Mutating a nanobody against the helicase C-terminal domain of human eIF4A-I

The starting design was a nanobody (VHH) modelled against the helicase C-terminal domain of human eukaryotic initiation factor 4A-I.

Target: GIRQFYINVEREEWKLDTLCDLYETLTITQAVIFINTRRKVDWLTEKMHARDFTVSAMHGDMDQKERDVIMREFRSGSSRVLITTDLLARGIDVQQVSLVINYDLPTNRENYIHRIGRGGRFGRKGVAINMVTEEDKRTLRDIETFYNTSIEEMPLNVADLI

Starting nanobody: EVQLVESGGGVVQPGGSLRLSCAASGFTLREYAMHWVRQAPGKGPEWVSSILRYSGLTLYADSVKGRFTISRDNSKNTLYLQMNSLRPEDTALYYCARTPRFYAGPEELLSSIDYSSQGTLVTVSS

Computed backbone of the complex, before any changes:
Amino acid sequence: GIRQFYINVEREEWKLDTLCDLYETLTITQAVIFINTRRKVDWLTEKMHARDFTVSAMHGDMDQKERDVIMREFRSGSSRVLITTDLLARGIDVQQVSLVINYDLPTNRENYIHRIGRGGRFGRKGVAINMVTEEDKRTLRDIETFYNTSIEEMPLNVADLI
Amino acid sequence: EVQLVESGGGVVQPGGSLRLSCAASGFTLREYAMHWVRQAPGKGPEWVSSILRYSGLTLYADSVKGRFTISRDNSKNTLYLQMNSLRPEDTALYYCARTPRFYAGPEELLSSIDYSSQGTLVTVSS
């Protein structure tokens, strides 16, 4: 199945820096980054663009033409990183998404499997990485218990698993 | 102009501790991902530890996790490796190294080093 990891970022304000540090990992193939709110998608996208990182975003305030362009670029492989919410991820029937990042842990634990299933083909390959703060540790353990699974600390060789 | 100069190597008994230092000049240490790499006699380089540029997140090889600690002091432009509970298999020439960004794979990381120090010998023997 999907190999599941976490990164202990300790505090929310450190998540952006951590994601930027991982950018080369995100672009090995393609990555989807889940965030819980539309406003936070816009915020993260703006911050990453300001640091000259190439990312695309899918959120509910876009018109359909804009969403169609973003989806076409992602499906073709010309866009490597897509930031989205749970709702808008429904249109991502990605051919080659092997890496899922939970920038935010899902507020509804039942959404977790919907997110990480998009990172694997046939349930055999794929990586999910969860960015967790100290406040998120209980939620992370609840997810492990609910799905009877293991979420381990991210290893350096995570690129070999993608 | 860019230089990395390490110090702190030596001979120590198993279970002992050493602290390696790596002084950087010609660049600001915090602007790069920084790493410790070791090379045991007759073997190729092995990644040991990293500290990431933006977040300061630290990463360790499984063989040293829990025993070694990487850190940096930006005011002194110096990288450190605290090595505790040393074992004979830790015997190696230790280098500090710089990459422009973090690469999540040992081969990719090692091939992306743009500057490294000459190395300091650590010998762990009974």
């Amino acid at each position: 199945g999907i190999r599941q990891f976490y990164i202990n970022v300790e505090r929310e304000e450190w998540k952006l820096d951590t994601l930027c540090d991982l950018y080369e990992t995100l672009t090995i193939t393609q990555a989807v980054i889940f965030i819980n709110t539309r406003r936070k998608v816009d915020w993260l996208t703006e911050k990453m663009h300001a640091r000259d990182f190439t990312v695309s975003a899918m959120h509910g305030d876009m018109d359909q033409k804009e969403r169609d362009v973003i989806m076409r670029e992602f499906r073709s492989g010309s866009s490597r990183v897509l930031i989205t919410t749970d709702l808008l991820a429904r249109g991502i029937d990605v051919q080659q998404v092997s890496l899922v990042i939970n920038y935010d842990l899902p507020t509804n634990r039942e959404n977790y499997i919907h997110r990480i299933g998009r990172g694997g083909r046939f349930g055999r390959k794929g990586v999910a990485i969860n960015m967790v703060t100290e406040e998120d540790k209980r939620t992370l353990r609840d997810i492990e218990t609910f799905y009877n699974t293991s979420i381990e600390e991210m290893p350096l060789n995570v690129a070999d698993l993608i | 102009e860019v230089q990395l100069v390490e110090s702190g190597g030596g001979v120590v008994q198993p279970g002992g501790s050493l602290r390696l230092s790596c002084a950087a000049s010609g660049f600001t240490l915090r602007e790069y991902a920084m790493h410790w790499v070791r090379q045991a006699p007759g073997k190729g380089p092995e990644w040991v530890s990293s500290i990431l540029r933006y977040s300061g997140l630290t990463l360790y090889a499984d063989s040293v996790k829990g025993r070694f600690t990487i850190s940096r002091d930006n005011s002194k432009n110096t990288l450190y490796l605290q090595m505790n509970s040393l074992r004979p298999e830790d015997t190696a020439l230790y280098y500090c190294a710089r990459t422009p960004r973090f690469y999540a794979g040992p081969e990719e990381l090692l091939s992306s080093i743009d500057y490294s120090s000459q190395g300091t010998l650590v010998t762990v023997s009974s």

Numbering runs sequentially along each chain and follows no antibody scheme. All structures and binding changes here were predicted by computation, and none was checked by measurement.

The nanobody straddled an acidic helix and a largely hydrophobic stretch near the target's C-terminus. Its CDR2 residues L52 to S55 gathered around target D21 on the helix, with binder L57 against target I7. In CDR3, R101 formed a salt bridge with target E24, and A104 lay against target T25 and A159. Binder W47, F102, P106 and L109 surrounded the target's loop residue L156. Each round was compared with the reference, meaning the best design up to that point.

1. G105Q/P106V raised computed binding sharply and became the reference. Binder G105 had only grazed target L156, whereas glutamine hydrogen-bonded to target D160. Valine kept proline's contacts with target L156 and N157 and added a backbone hydrogen bond to N157, plausibly because it has the amide hydrogen that proline lacks. Either mutation could account for the gain.

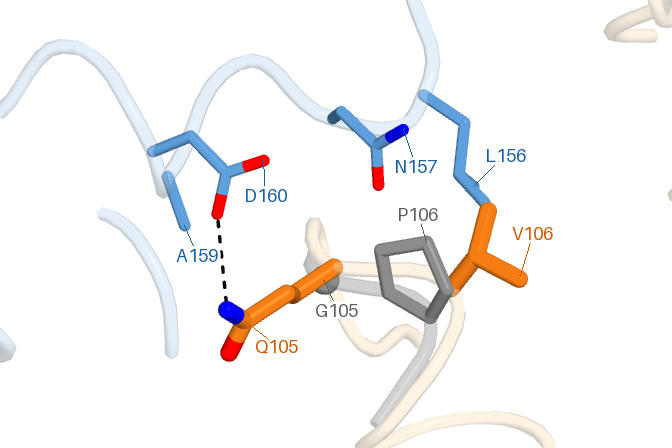
G105Q/P106V near target L156, N157 and D160, with old side chains gray, new ones orange and target residues blue. Each close-up shows one of several predicted models, with close polar atoms joined by dashes; the description keeps to bonds found in a majority of the models.

2. With L57R/Y103I/A104W/S112A, the modelled interface improved greatly, and all four were carried forward. Tryptophan kept alanine's backbone hydrogen bonds to target V158 and A159, spread across the hydrophobic I7, L22, M154, L156 and V158, and bonded to T25 and the D21 backbone. Binder R57 still lay against target I7 and added a hydrogen bond to the N8 backbone. Binder I103 met target E24, while A112, like the serine, made no lasting contact. Losses included a salt bridge from binder K65 to target E153. Burying the indole seems the likeliest benefit, though it was not tested alone.

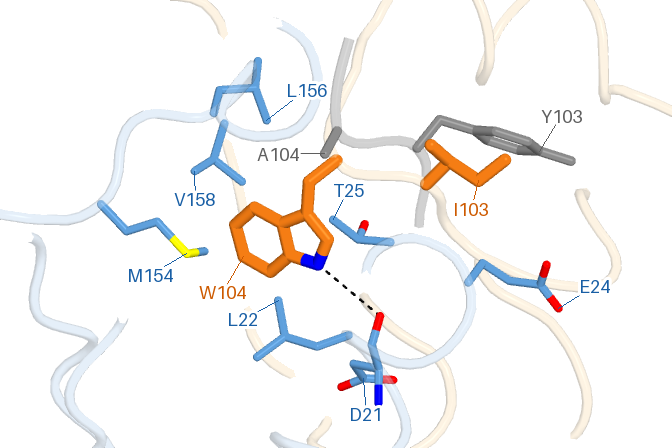
A104W and Y103I with target D21, L22, E24, M154 and L156.

3. L59W/Q105N was expected to be a much weaker binder. Binder L59 had only brushed target L156, and tryptophan covered M154, P155 and L156. The shorter N105 still hydrogen-bonded to target D160 but no longer rested against it, and binder W104 lost its backbone bond to target V158. A second indole may have crowded the patch, or asparagine may have pulled the loop out of place.

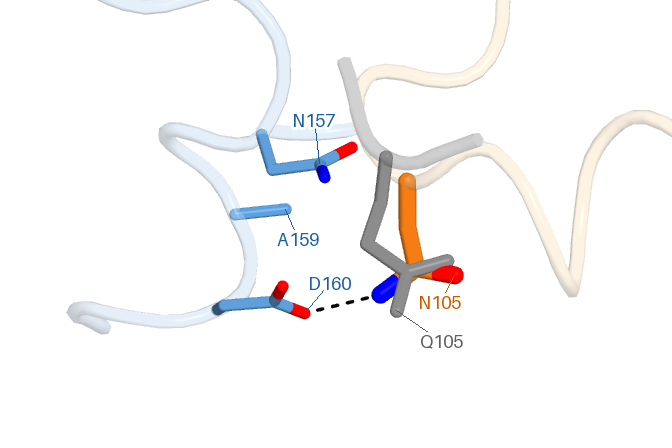
Q105N beside target N157, A159 and D160.

4. Computed binding fell steeply with R53H/Y54Q/R101K/W104S. The nanobody could not be placed reliably, so its new contacts are unknown. In the reference, binder Y54 lay across target D17, C20, D21, R51 and F53, and W104 filled the hydrophobic patch. Replacing both rings with smaller polar groups probably removed much of the support.

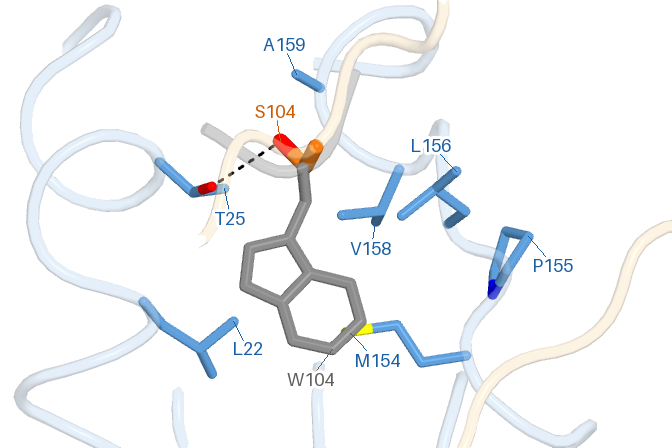
W104S with target L22, M154, L156 and V158.

5. L52Y/Y54R/R101N/Q105V made the modelled interface deteriorate badly, again leaving no dependable placement. Besides changing the side chains against target D21, it removed the charge that paired with target E24 and the amide that bonded to target D160. Retaining binder W104 was evidently not enough.

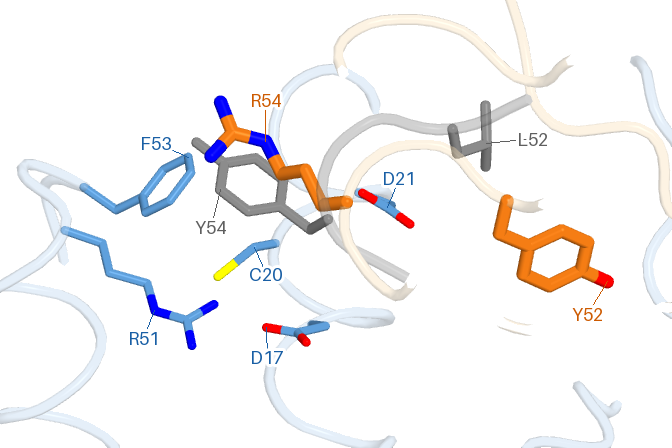
L52Y and Y54R with target D17, C20, D21, R51 and F53.

6. For Y54N/R57H, computed binding went far down. The nanobody moved, and N54 touched target W14 in place of the tyrosine's broad footprint. Binder H57 picked up target E153 and M154, and binder R53 formed a salt bridge with target D21, but binder L52 and the S55 backbone let go of that aspartate. The new contacts apparently could not replace the original seating of CDR2.

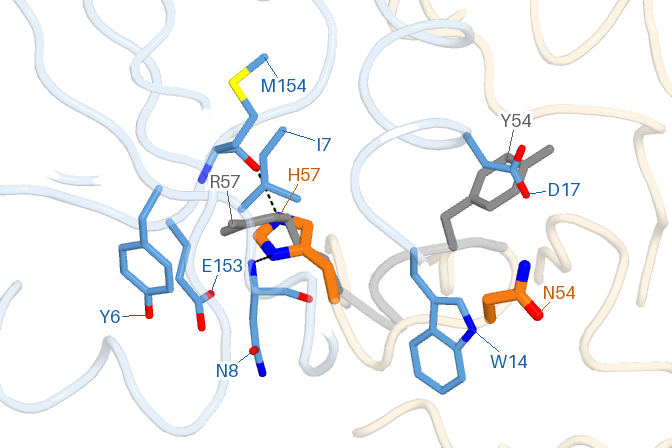
Y54N/R57H near target I7, N8, W14 and M154, with the old binder laid onto the new pose.

7. R53Y/Q105H gave a predicted weaker binder, though the drop was less severe. Tyrosine, like arginine before it, only skimmed target D21. Histidine kept a hydrogen bond to target D160 without glutamine's close fit. Binder R101 lost its salt bridge to target E24, and W104 its backbone bond to target V158, suggesting that CDR3 sat less well.

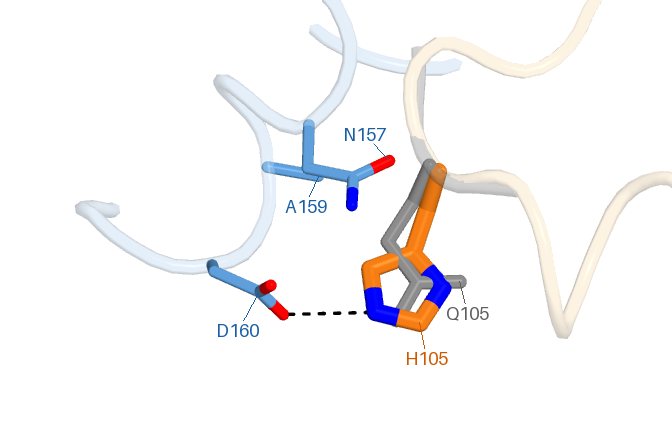
Q105H beside target N157, A159 and D160.

8. The modelled interface deteriorated greatly with F102N/W104M. Asparagine hydrogen-bonded to target D21, where phenylalanine had made only light contact. Methionine, however, merely brushed the hydrophobic patch and lost tryptophan's hydrogen bonds, and binder E107 came close to the like-charged target D160. A flexible chain was probably a poor substitute for the broad, rigid indole, although F102N may share the blame.

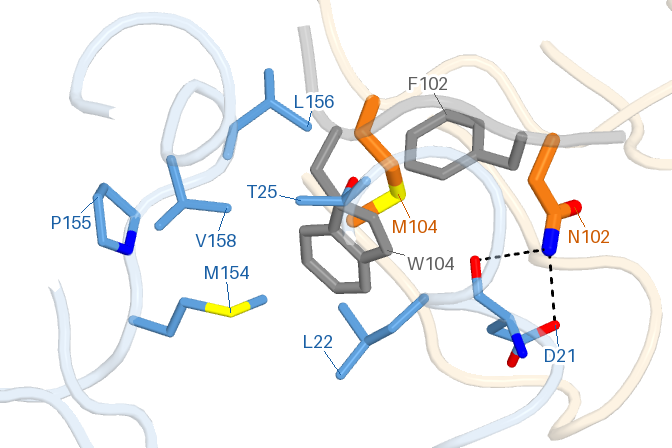
F102N/W104M with target D21, L22, T25, M154 and L156.

9. R57A/Q105K sent computed binding down sharply. Lysine formed a salt bridge with target D160, while alanine still touched target I7 but lost the bond to the N8 backbone. The nanobody changed position, and its Y54 lost both its contact with target C20 and its backbone bond to D21. An attractive charge pair seemingly did not make up for the disturbed CDR2.

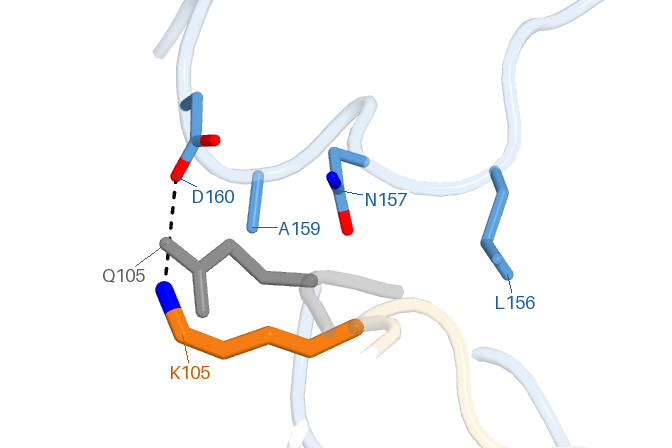
Q105K near target L156, N157 and D160.

10. E31K/S111K was expected to be a stronger binder and became the reference. Neither position held a persistent contact with the target before or after, so contacts do not explain the gain. Added positive charge might suit the acidic target surface at longer range.

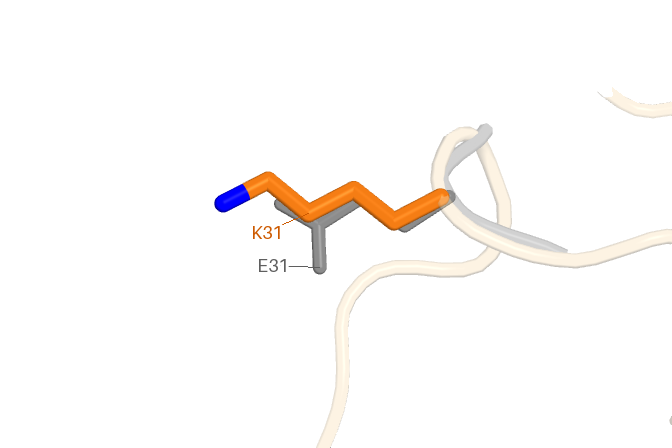
E31K, with no target residue close enough to be drawn.

11. Against this new reference, L52K/Y54L/F102N/W104M lowered computed binding greatly. No trustworthy arrangement of the complex emerged. Binder L52 and Y54 had rested on the target helix, and F102 and W104 on target L156, so both sides of the interface were probably weakened together.

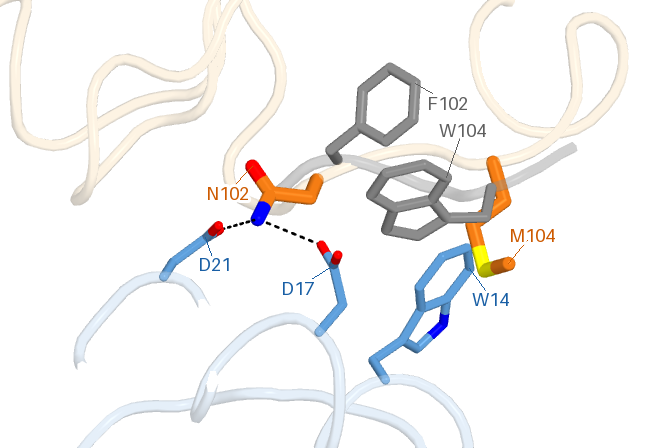
F102N and W104M with target W14, D17 and D21, the old binder laid onto the new pose.

12. A much weaker binder was also predicted for R57G/F102R, whose position on the target was uncertain. Glycine removed the side chain that reached target I7 and N8, and arginine put a charge where phenylalanine had met target L156. Binder Y54 and W104 were both still present, which suggests that they needed their neighbours' support.

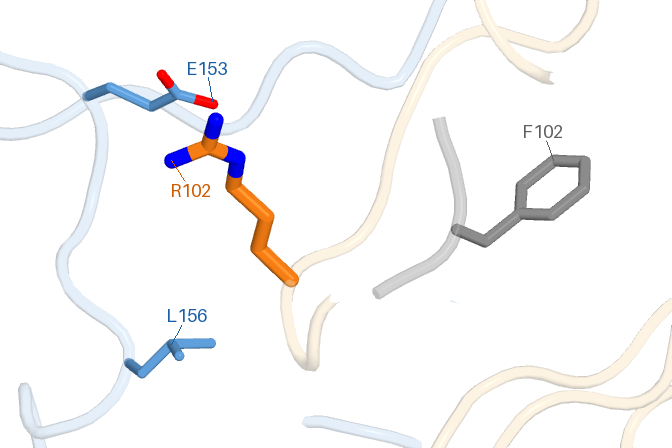
F102R with target E153 and L156, the old binder laid onto the new pose.

13. With L52F/R57I/W104G/Q105N, the modelled interface deteriorated severely. Binder F52 reached target L22, and I57 reached target V9 and T18 but lost the N8 bond. Binder N105 kept only its hydrogen bond to target D160, and Y54 came away from target R51 and F53. Glycine preserved the backbone bonds to target V158 and A159 with none of the indole's packing, so those bonds did not appear sufficient.

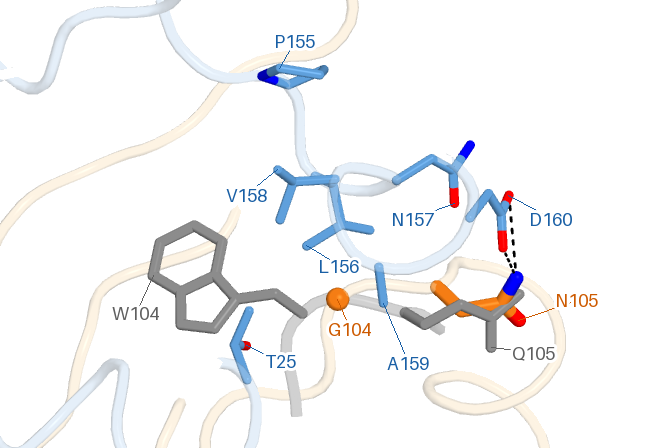
W104G and Q105N with target L156, V158, A159 and D160.

14. Y54L/W104I brought a large fall in computed binding, and the complex could not be modelled with confidence. Both replacements were hydrophobic, so greasiness alone seems inadequate for at least one of these sites. Branched aliphatic groups lack the flat faces that had covered the target helix and the patch around L156.

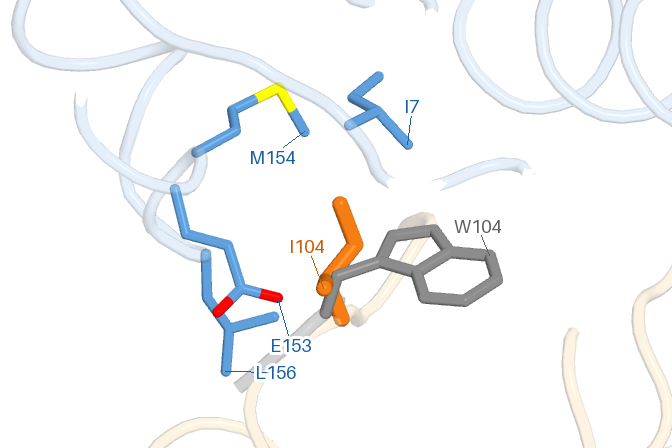
W104I with target I7, M154 and L156, the old binder laid onto the new pose.

15. Y54R/R57H was expected to bind far more weakly. Arginine touched target W14 and formed a salt bridge with D17, while histidine kept the bond to the target's N8 backbone. As in round 6, the nanobody moved, and its L52 and S55 backbone lost target D21. Matching the helix's charge apparently did not compensate for the altered fit.

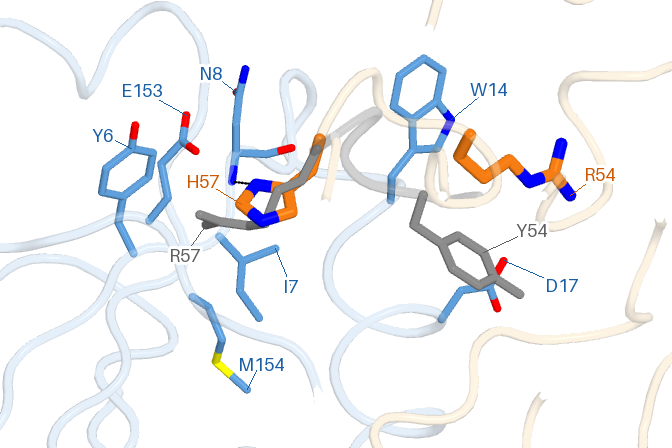
Y54R/R57H near target I7, N8, W14 and D17, with the old binder laid onto the new pose.

The best design was the one from round 10, carrying E31K/L57R/Y103I/A104W/G105Q/P106V/S111K/S112A. Its interface was modelled with confidence, and it was expected to be a much stronger binder than the start.

Final nanobody: EVQLVESGGGVVQPGGSLRLSCAASGFTLRKYAMHWVRQAPGKGPEWVSSILRYSGRTLYADSVKGRFTISRDNSKNTLYLQMNSLRPEDTALYYCARTPRFIWQVEELLKAIDYSSQGTLVTVSS

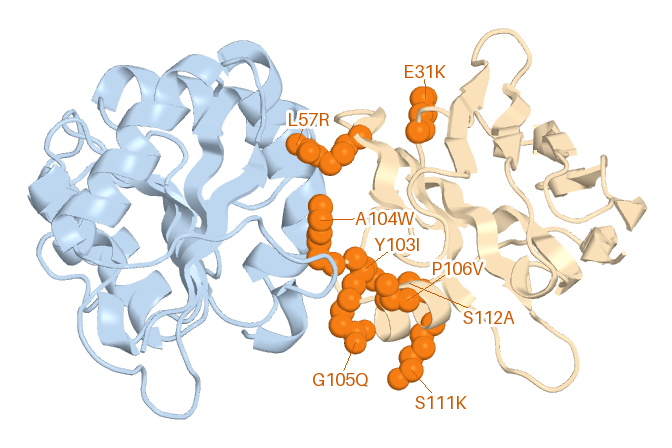
The final complex, with the target pale blue, the binder pale orange and side chains that differ from the start as orange spheres.

The predictions favor a binder with two aromatic anchors: Y54 across the target helix at D17, C20 and D21, and W104 against target L22, M154, L156 and V158. In CDR2, they favor L52 and S55 holding target D21, and a long hydrogen-bond donor, R57, reaching the target's N8 backbone. In CDR3, they favor a positive R101 for target E24, hydrophobic F102 and V106 joining framework W47 around target L156, and Q105 fitted against target D160. Lysines at binder 31 and 111 helped as a pair.

Because every round combined mutations, these individual preferences remain inferences. The predictions argue against replacing either anchor, trimming R57 while altering CDR3, or accepting a new salt bridge or extra packing at the cost of how the two loops sit.